The target is a bacterial crossover junction endodeoxyribonuclease of the RusA family, and the binder is a nanobody, numbered sequentially along its chain. All structures and all shifts in binding described here are computed, and none has been checked by experiment.

Target sequence: MIEFTIPGEPTGKARPVVTKTGAFTPKKTVLYENLVKTVYSGEILDGFLEANIKAYYAIPKSKPKNKKELMKQGVIRPDKKPDCDNVAKIILDALNGIAYADDKQVVRLTVEKWYSDKPRVEVVLSSVLGRCVFNDH

Starting nanobody: QVQLQESGGGLVQAGGSLRLSCVASGRTSGLSFFVWFRQAPGKERKFVAAILDDPTMYAESVKGRFTISRDNAKNTVHLQMNSLKPEDTAVYYCHSIDYGTNEHYWGKGTQVTVSS

In silico complex, binder last:
């Protein structure tokens, strides 16, 4: 089990609109991907993996105090971009060759969106263990 | 192939300023992303600031006080640290990654000590 935290607001892997002149990845997306690679300090993991991702979005300053408290408590959840799939995609793609050889090794993925006054993304990578064996008495 | 060397650390009183520099040497053509980390005694290494060409990112605890910048002509990244607090006391490490090889490079660190 390897746990790490990516500082800053959750960022998603959005594909740019492709024009006749080409396609490019936005510089902020590239910055975030490099940050993911940098904060990961674990070994390369072999075998089947599970990834659990908790994305903490900044609480909007413009909201009334009572709604801000509900957001901190997890009663009001983020209904804004980036979406769960895009958060997972940018993180799992960035970890190719870093945390594992290929993100196809990730066979179980959980992504949750929360508000927090400390925007960040928390990630847990775990090996998928063999089946449990129980004895009958 | 790539060496990172930090400088500019030292002892300063609270409210003071320091300017850290990180000079990259060797095969630097693939380096476009630089990060400052810091590590206080007995604590985990923490993110401070990052720069990728123009876009920057800061830890919440240093926003408005610290500024990261780079001088591409000199292969140097700077961290201007203003309004320093005792909580900023740490060894500051410069870090970069080569996009083409996914190689990580670390400097040896420079000590910053902020006295009250």
């Amino acid at each position: 089990m390897i746990e790490f935290t990516i500082p800053g607001e959750p960022t998603g892997k959005a594909r740019p609109v492709v024009t006749k002149t080409g396609a490019f990845t936005p510089k902020k997306t590239v910055l975030y991907e490099n940050l993911v690679k940098t904060v990961y300090s674990g070994e390369i993991l072999d075998g089947f993996l599970e990834a659990n991702i908790k994305a903490y979005y900044a609480i909007p300053k413009s909201k009334p105090k009572n709604k801000k408290e509900l957001m901190k408590q997890g009663v009001i959840r983020p209904d804004k971009k980036p979406d769960c799939d895009n958060v997972a995609k940018i993180i799992l793609d960035a970890l190719n060759g870093i945390a594992y050889a290929d993100d196809k090794q990730v066979v179980r993925l959980t992504v949750e969106k929360w508000y927090s006054d400390k925007p960040r993304v928390e990630v847990v990578l775990s090996s998928v263990l063999g089946r449990c064996v129980f004895n009958d008495h | 192939q790539v060496q990172l060397q930090e400088s500019g650390g030292g002892l300063v009183q609270a409210g003071g300023s320091l300017r850290l520099s990180c000079v990259a040497s060797g095969r630097t053509s693939g380096l476009s992303f630089f990060v400052w980390f810091r590590q206080a005694p007995g604590k985990e290494r923490k993110f401070v600031a990052a720069i990728l060409d123009d876009p920057t990112m800061y830890a919440e605890s240093v926003k408005g006080r610290f500024t990261i910048s780079r001088d591409n002509a000199k292969n140097t990244v700077h961290l201007q640290m203003n309004s320093l607090k005792p909580e900023d006391t740490a060894v500051y490490y410069c870090h970069s990654i080569d996009y083409g090889t996914n190689e990580h490079y670390w400097g040896k660190g420079t000590q910053v000590t902020v006295s009250s």

The starting design sits along a helical stretch of the target, from Lys27 to Thr38. At one end, CDR2 residues Leu52 and Pro55 rest against target Lys27, which also forms a salt bridge with binder Asp54. In the middle, Phe33 of CDR1 covers target Leu31, Asn34 and Leu35, with binder Met57 and framework Phe47 sharing that hydrophobic patch. Framework Phe37 and His95 of CDR3 meet target Thr38, while binder Ile97, Tyr99 and Asn102 gather around target Asn34 and Lys37. Each step is compared with the baseline, the best design up to that point.

## Step 1: L52Y

L52Y, in CDR2, is predicted to be helpful and becomes the baseline. Tyrosine touches the same target residues as leucine, Lys27, Val30 and Leu31, and its longer side chain may cover their nonpolar surfaces more fully. Nearby, binder Asp53 comes against target Lys27, while binder Met57 loses contact with target Leu31 and Leu35.

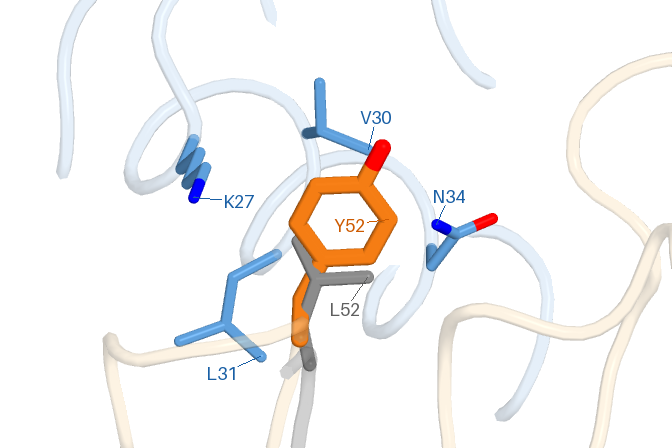
L52Y beside target Lys27, Val30, Leu31 and Asn34, with the old side chain gray, the new one orange and the target's residues blue. Throughout, dashed lines are the polar contacts of just the one model drawn; only those that persist from model to model count as bonds in the text.

## Step 2: M57F and H95Y

With M57F in CDR2 and H95Y in CDR3, the nanobody is far less likely to bind, by the model, and the baseline stands. There, Met57 lies against target Tyr32 and His95 against target Thr38. The variant cannot be placed reliably, so its contacts are unknown. Either larger ring might crowd the interface.

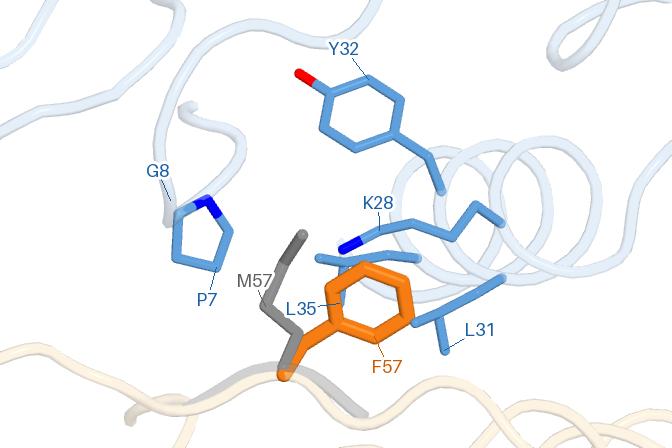
M57F laid onto the baseline pose, near target Pro7, Leu31, Tyr32 and Leu35.

## Step 3: D54W and H104Y

Pairing D54W in CDR2 with H104Y in CDR3 is predicted to be very harmful, and neither is kept. Asp54 forms a salt bridge with target Lys27, which tryptophan cannot do, and His104 only grazes target Lys37, Thr38 and Ile98. No dependable pose emerges, and the loss cannot be assigned to one substitution.

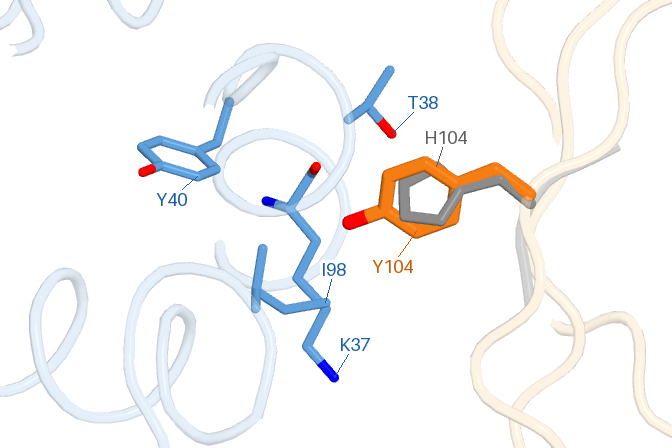
H104Y laid onto the baseline pose, beside target Lys37, Thr38, Tyr40 and Ile98.

## Step 4: F33S and I51W

F33S in CDR1 and I51W in CDR2 leave the design much less likely to bind, by the model, and are dropped. The complex is too uncertain for new contacts to be read. Serine removes the ring that covers target Leu31, Asn34 and Leu35, while tryptophan adds bulk where Ile51 just brushes target Leu31. Either could be responsible.

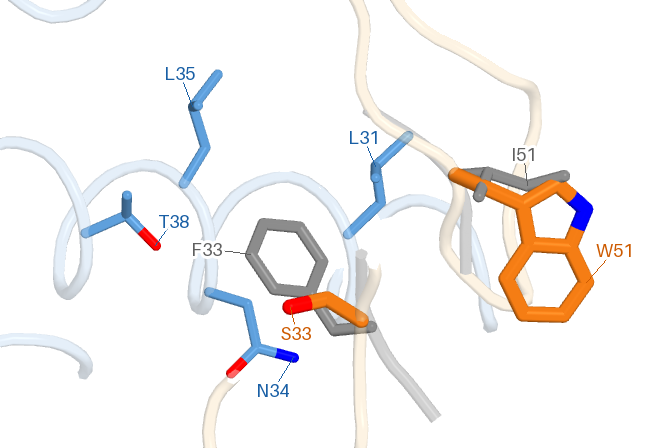
F33S and I51W laid onto the baseline pose, with target Leu31, Asn34, Leu35 and Thr38.

## Step 5: F33Y

F33Y alone is predicted to be very harmful, so Phe33 stays. One added hydroxyl is enough to leave the model unsure where the nanobody sits. Phenylalanine's fit against target Leu31, Asn34 and Leu35 may leave no room for the extra group, or may bury it without a hydrogen-bond partner.

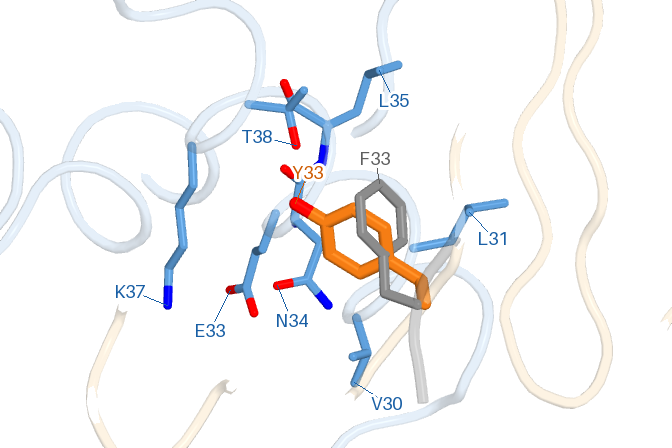
F33Y laid onto the baseline pose, with target residues including Leu31, Asn34, Leu35 and Thr38.

## Step 6: I97L

The CDR3 substitution I97L makes the design more likely to bind, by the model, and joins the baseline. Leucine meets target Asn34 and Lys37 just as isoleucine does, and binder His104 now settles against target Thr38. The two side chains are the same size but branch at different carbons, so the gain may come from a better fit of shape.

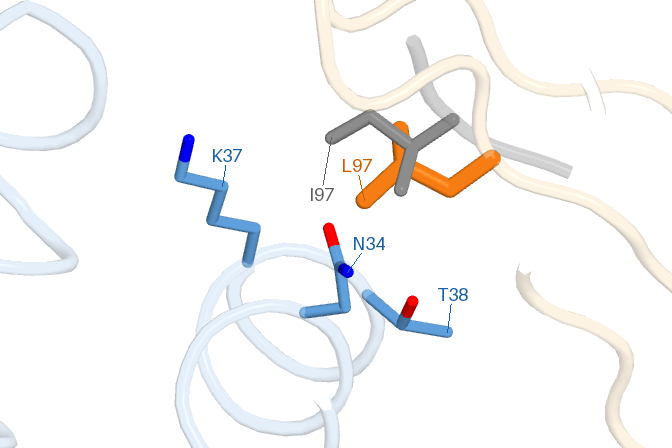
I97L beside target Asn34, Lys37 and Thr38.

## Step 7: P55A and Y99K

Together, P55A in CDR2 and Y99K in CDR3 are predicted to be helpful, and both carry forward. Alanine keeps proline's contacts with target Lys27 and Lys28, and binder Met57 returns to target Leu31. In the outgoing baseline, Tyr99 lies against target Val30 and Asn34 and hydrogen-bonds to target Glu33, whereas Lys99 holds no lasting contact. Removing proline may let CDR2 relax, but the two effects cannot be separated.

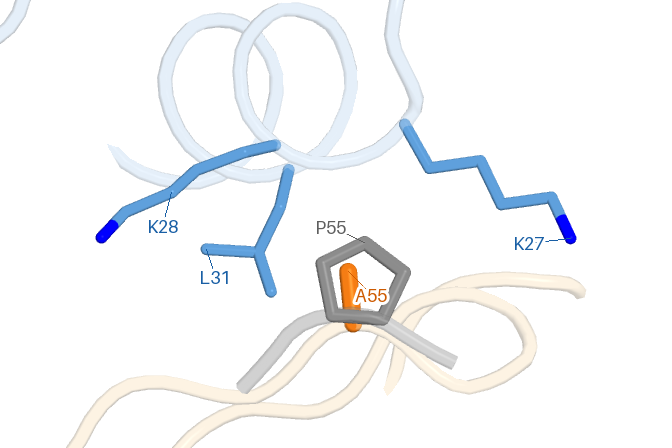
P55A next to target Lys27, Lys28 and Leu31.

## Step 8: G30N and G100Y

By the model, a nanobody with G30N in CDR1 and G100Y in CDR3 is more likely to bind, and it becomes the baseline. Neither position touches the target consistently before or after, so contacts do not explain the gain. Replacing glycine restricts the backbone, which might steady one or both loops.

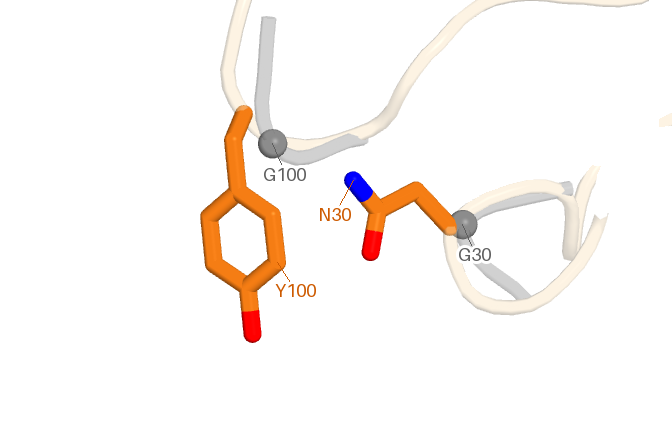
G30N and G100Y, with no target residue close enough to be drawn.

## Step 9: I51V

I51V, in CDR2, is predicted to be harmless but brings no gain, so the baseline keeps Ile51. Both side chains only skim target Leu31, which may be why one carbon fewer matters so little. Binder Ala55 loses its contact with target Lys28 at no evident cost.

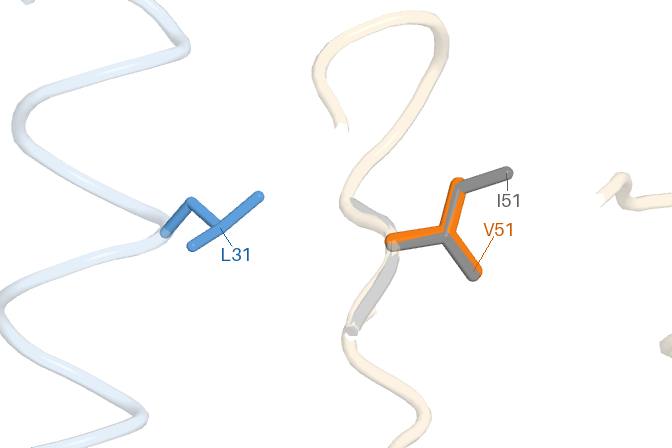
I51V near target Leu31.

## Step 10: M57N and H104L

The combination of M57N and H104L is predicted to be harmful and is set aside. Met57 rests against target Leu31 and Tyr32, while the shorter, polar asparagine makes only glancing contact with target Pro7, Gly8, Leu31 and Leu35. Leu104 gives up histidine's contact with target Thr38. New hydrogen bonds, from binder His95 to target Thr38 and from binder Asn102 to target Lys37, apparently do not make up for the lost packing.

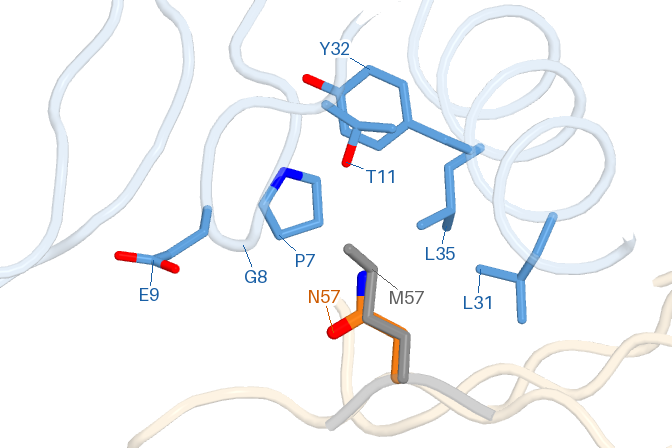
M57N among target residues including Pro7, Gly8, Leu31, Tyr32 and Leu35.

## Step 11: D54N

With D54N, the design is about as likely to bind as before, by the model, and Asp54 is retained. Its salt bridge to target Lys27 becomes a hydrogen bond in the variant. A neutral polar partner seems sufficient here, perhaps because binder Asp53 also offers that lysine a negative charge.

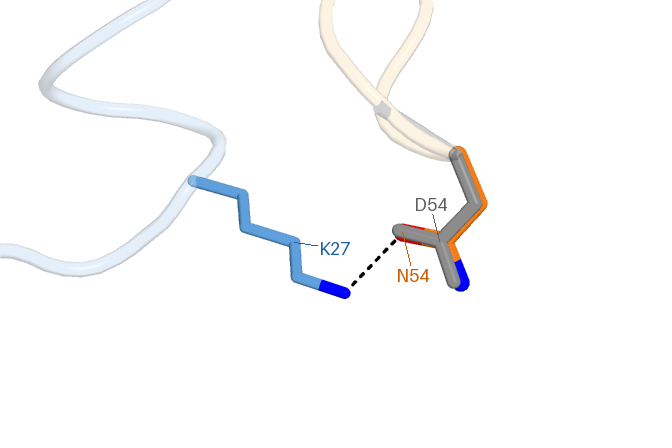
D54N beside target Lys27.

## Step 12: Y52G

Y52G is predicted to be very harmful and is not adopted. Tyrosine spans target Lys27, Val30 and Leu31, while glycine scarcely reaches Leu31. The rest of CDR2 rearranges its contacts: Asp53 loses its salt bridge to target Lys27, Ala55 trades target Lys28 for Leu31, Met57 leaves Leu31, and Asp54 presses against Lys27. The side chain at 52 appears both to cover the helix and to position its neighbors.

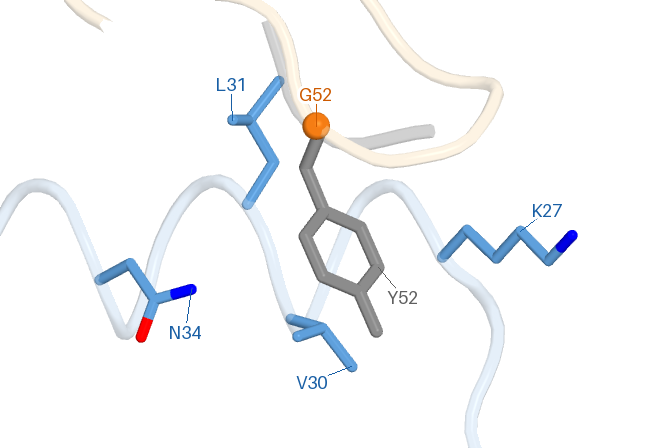
Y52G with target Lys27, Val30, Leu31 and Asn34.

## Step 13: F33L and N102K

Combining F33L in CDR1 with N102K in CDR3 makes the nanobody less likely to bind, by the model, and the baseline holds. Leu33 still meets target Leu31, Asn34 and Leu35, and Lys102 still meets target Ile98. Only the contact between binder Ala55 and target Lys28 goes, as it does harmlessly in step 9, so the contacts explain little. Leucine may fill the site less well, or the new positive charge may sit poorly near target Lys37.

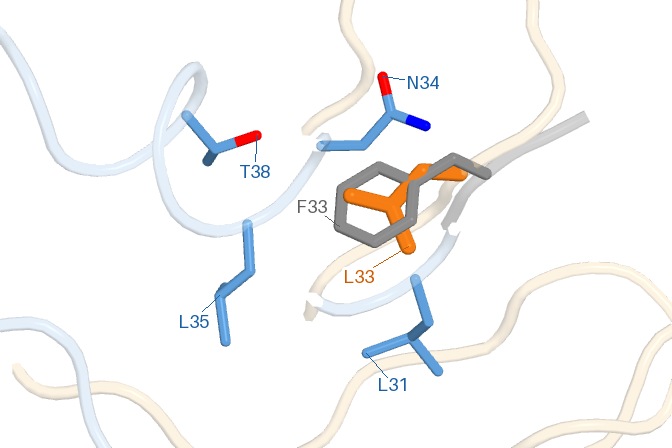
F33L beside target Leu31, Asn34, Leu35 and Thr38.

## Step 14: Y52Q

The model predicts Y52Q to be harmless, though no improvement, and Tyr52 remains. Glutamine keeps the contacts with target Val30 and Leu31, lets go of target Lys27 and hydrogen-bonds to target Asn34. Binder Asp54 loses its salt bridge, while binder His95 gains a hydrogen bond to target Thr38. A ring therefore seems optional if the side chain reaches the helix and adds a compensating polar contact.

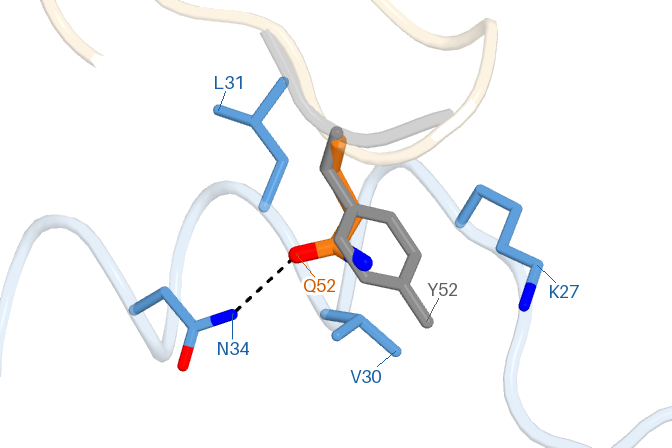
Y52Q with target Lys27, Val30, Leu31 and Asn34.

## Step 15: D53W

D53W, in CDR2, leaves the design no more or less likely to bind, by the model, so it is not carried forward. Tryptophan still lies against target Lys27 but cannot form aspartate's salt bridge, and binder Ala55 slips off target Lys28. The position appears to have room for a large ring, whose contact with the lysine may offset the lost charge.

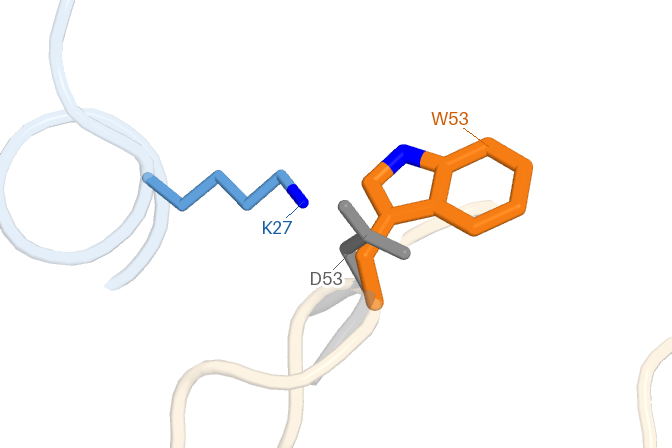
D53W beside target Lys27.

## Step 16: I51F and Y52V

The adjacent substitutions I51F and Y52V are predicted to be very harmful and are discarded. With no trustworthy placement of the variant, the cause is uncertain. Valine may be too short to replace tyrosine across target Lys27, Val30 and Leu31, or phenylalanine may disturb CDR2 where Ile51 has only a light touch on target Leu31.

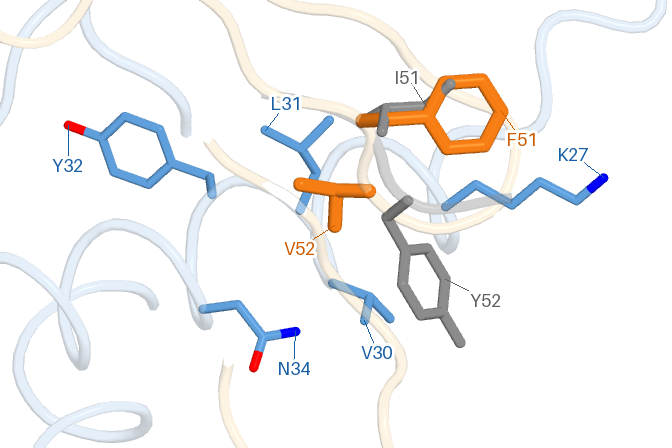
I51F and Y52V laid onto the baseline pose, with target Lys27, Val30, Leu31, Tyr32 and Asn34.

## Step 17: A50Y and H104K

A design carrying A50Y in CDR2 and H104K in CDR3 is far less likely to bind, by the model, and the baseline is unchanged. The prediction settles on no clear arrangement. Tyrosine may not fit where the small Ala50 grazes target Leu31. Lysine, replacing the histidine that rests on target Thr38, could also bring a positive charge close to target Lys37.

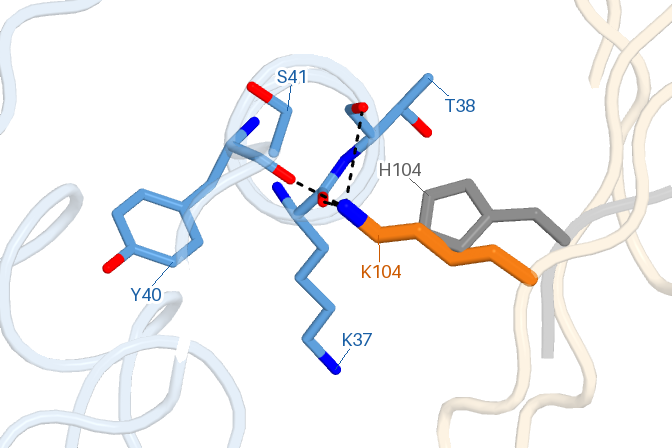
H104K laid onto the baseline pose, near target Lys37, Thr38, Tyr40 and Ser41.

## The final design

The best design is the baseline from step 8, carrying G30N, L52Y, P55A, I97L, Y99K and G100Y. It is far more likely to bind than the starting nanobody, by the model, and its interface is predicted with confidence.

Final nanobody: QVQLQESGGGLVQAGGSLRLSCVASGRTSNLSFFVWFRQAPGKERKFVAAIYDDATMYAESVKGRFTISRDNAKNTVHLQMNSLKPEDTAVYYCHSLDKYTNEHYWGKGTQVTVSS

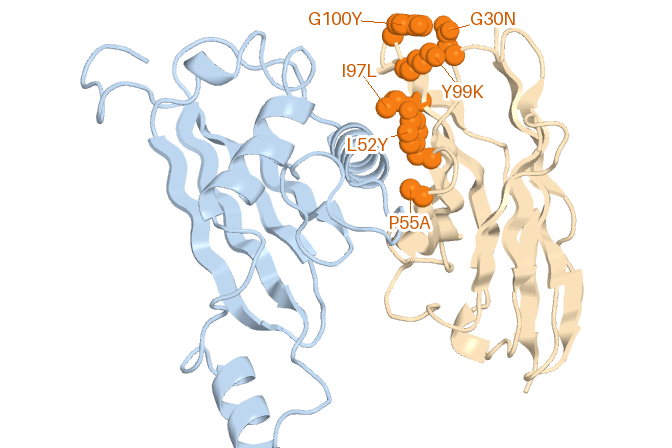
The whole final complex, with the target pale blue, the binder pale orange and the side chains that differ from the start shown as orange spheres.

## What this target wants

The predictions favor nonpolar coverage of the helix around target Leu31 and Leu35, supplied by binder Phe33, Met57 and Phe47, with binder Phe37, His95 and His104 around target Thr38. Position 33 does best as phenylalanine, and even tyrosine is strongly disfavored. Position 52 needs a side chain that reaches target Val30 and Leu31: tyrosine and glutamine do about equally well, leucine less well and glycine very poorly. At 97, beside target Lys37, leucine is preferred to isoleucine.

The edge near target Lys27 is more forgiving. Binder Asp53 and Asp54 both pair with that lysine, yet tryptophan at 53 or asparagine at 54 is tolerated on its own. Alanine at 55 with lysine at 99 is favored as a pair, as is replacing the glycines at 30 and 100 with asparagine and tyrosine.

The clearest things to avoid are a hydroxyl on the ring at 33 and the loss of the side chain at 52. The predictions also argue against aromatic bulk at 50 or 51 and against replacing Met57, His95 or His104, though less firmly, because each of those changes comes with a second substitution.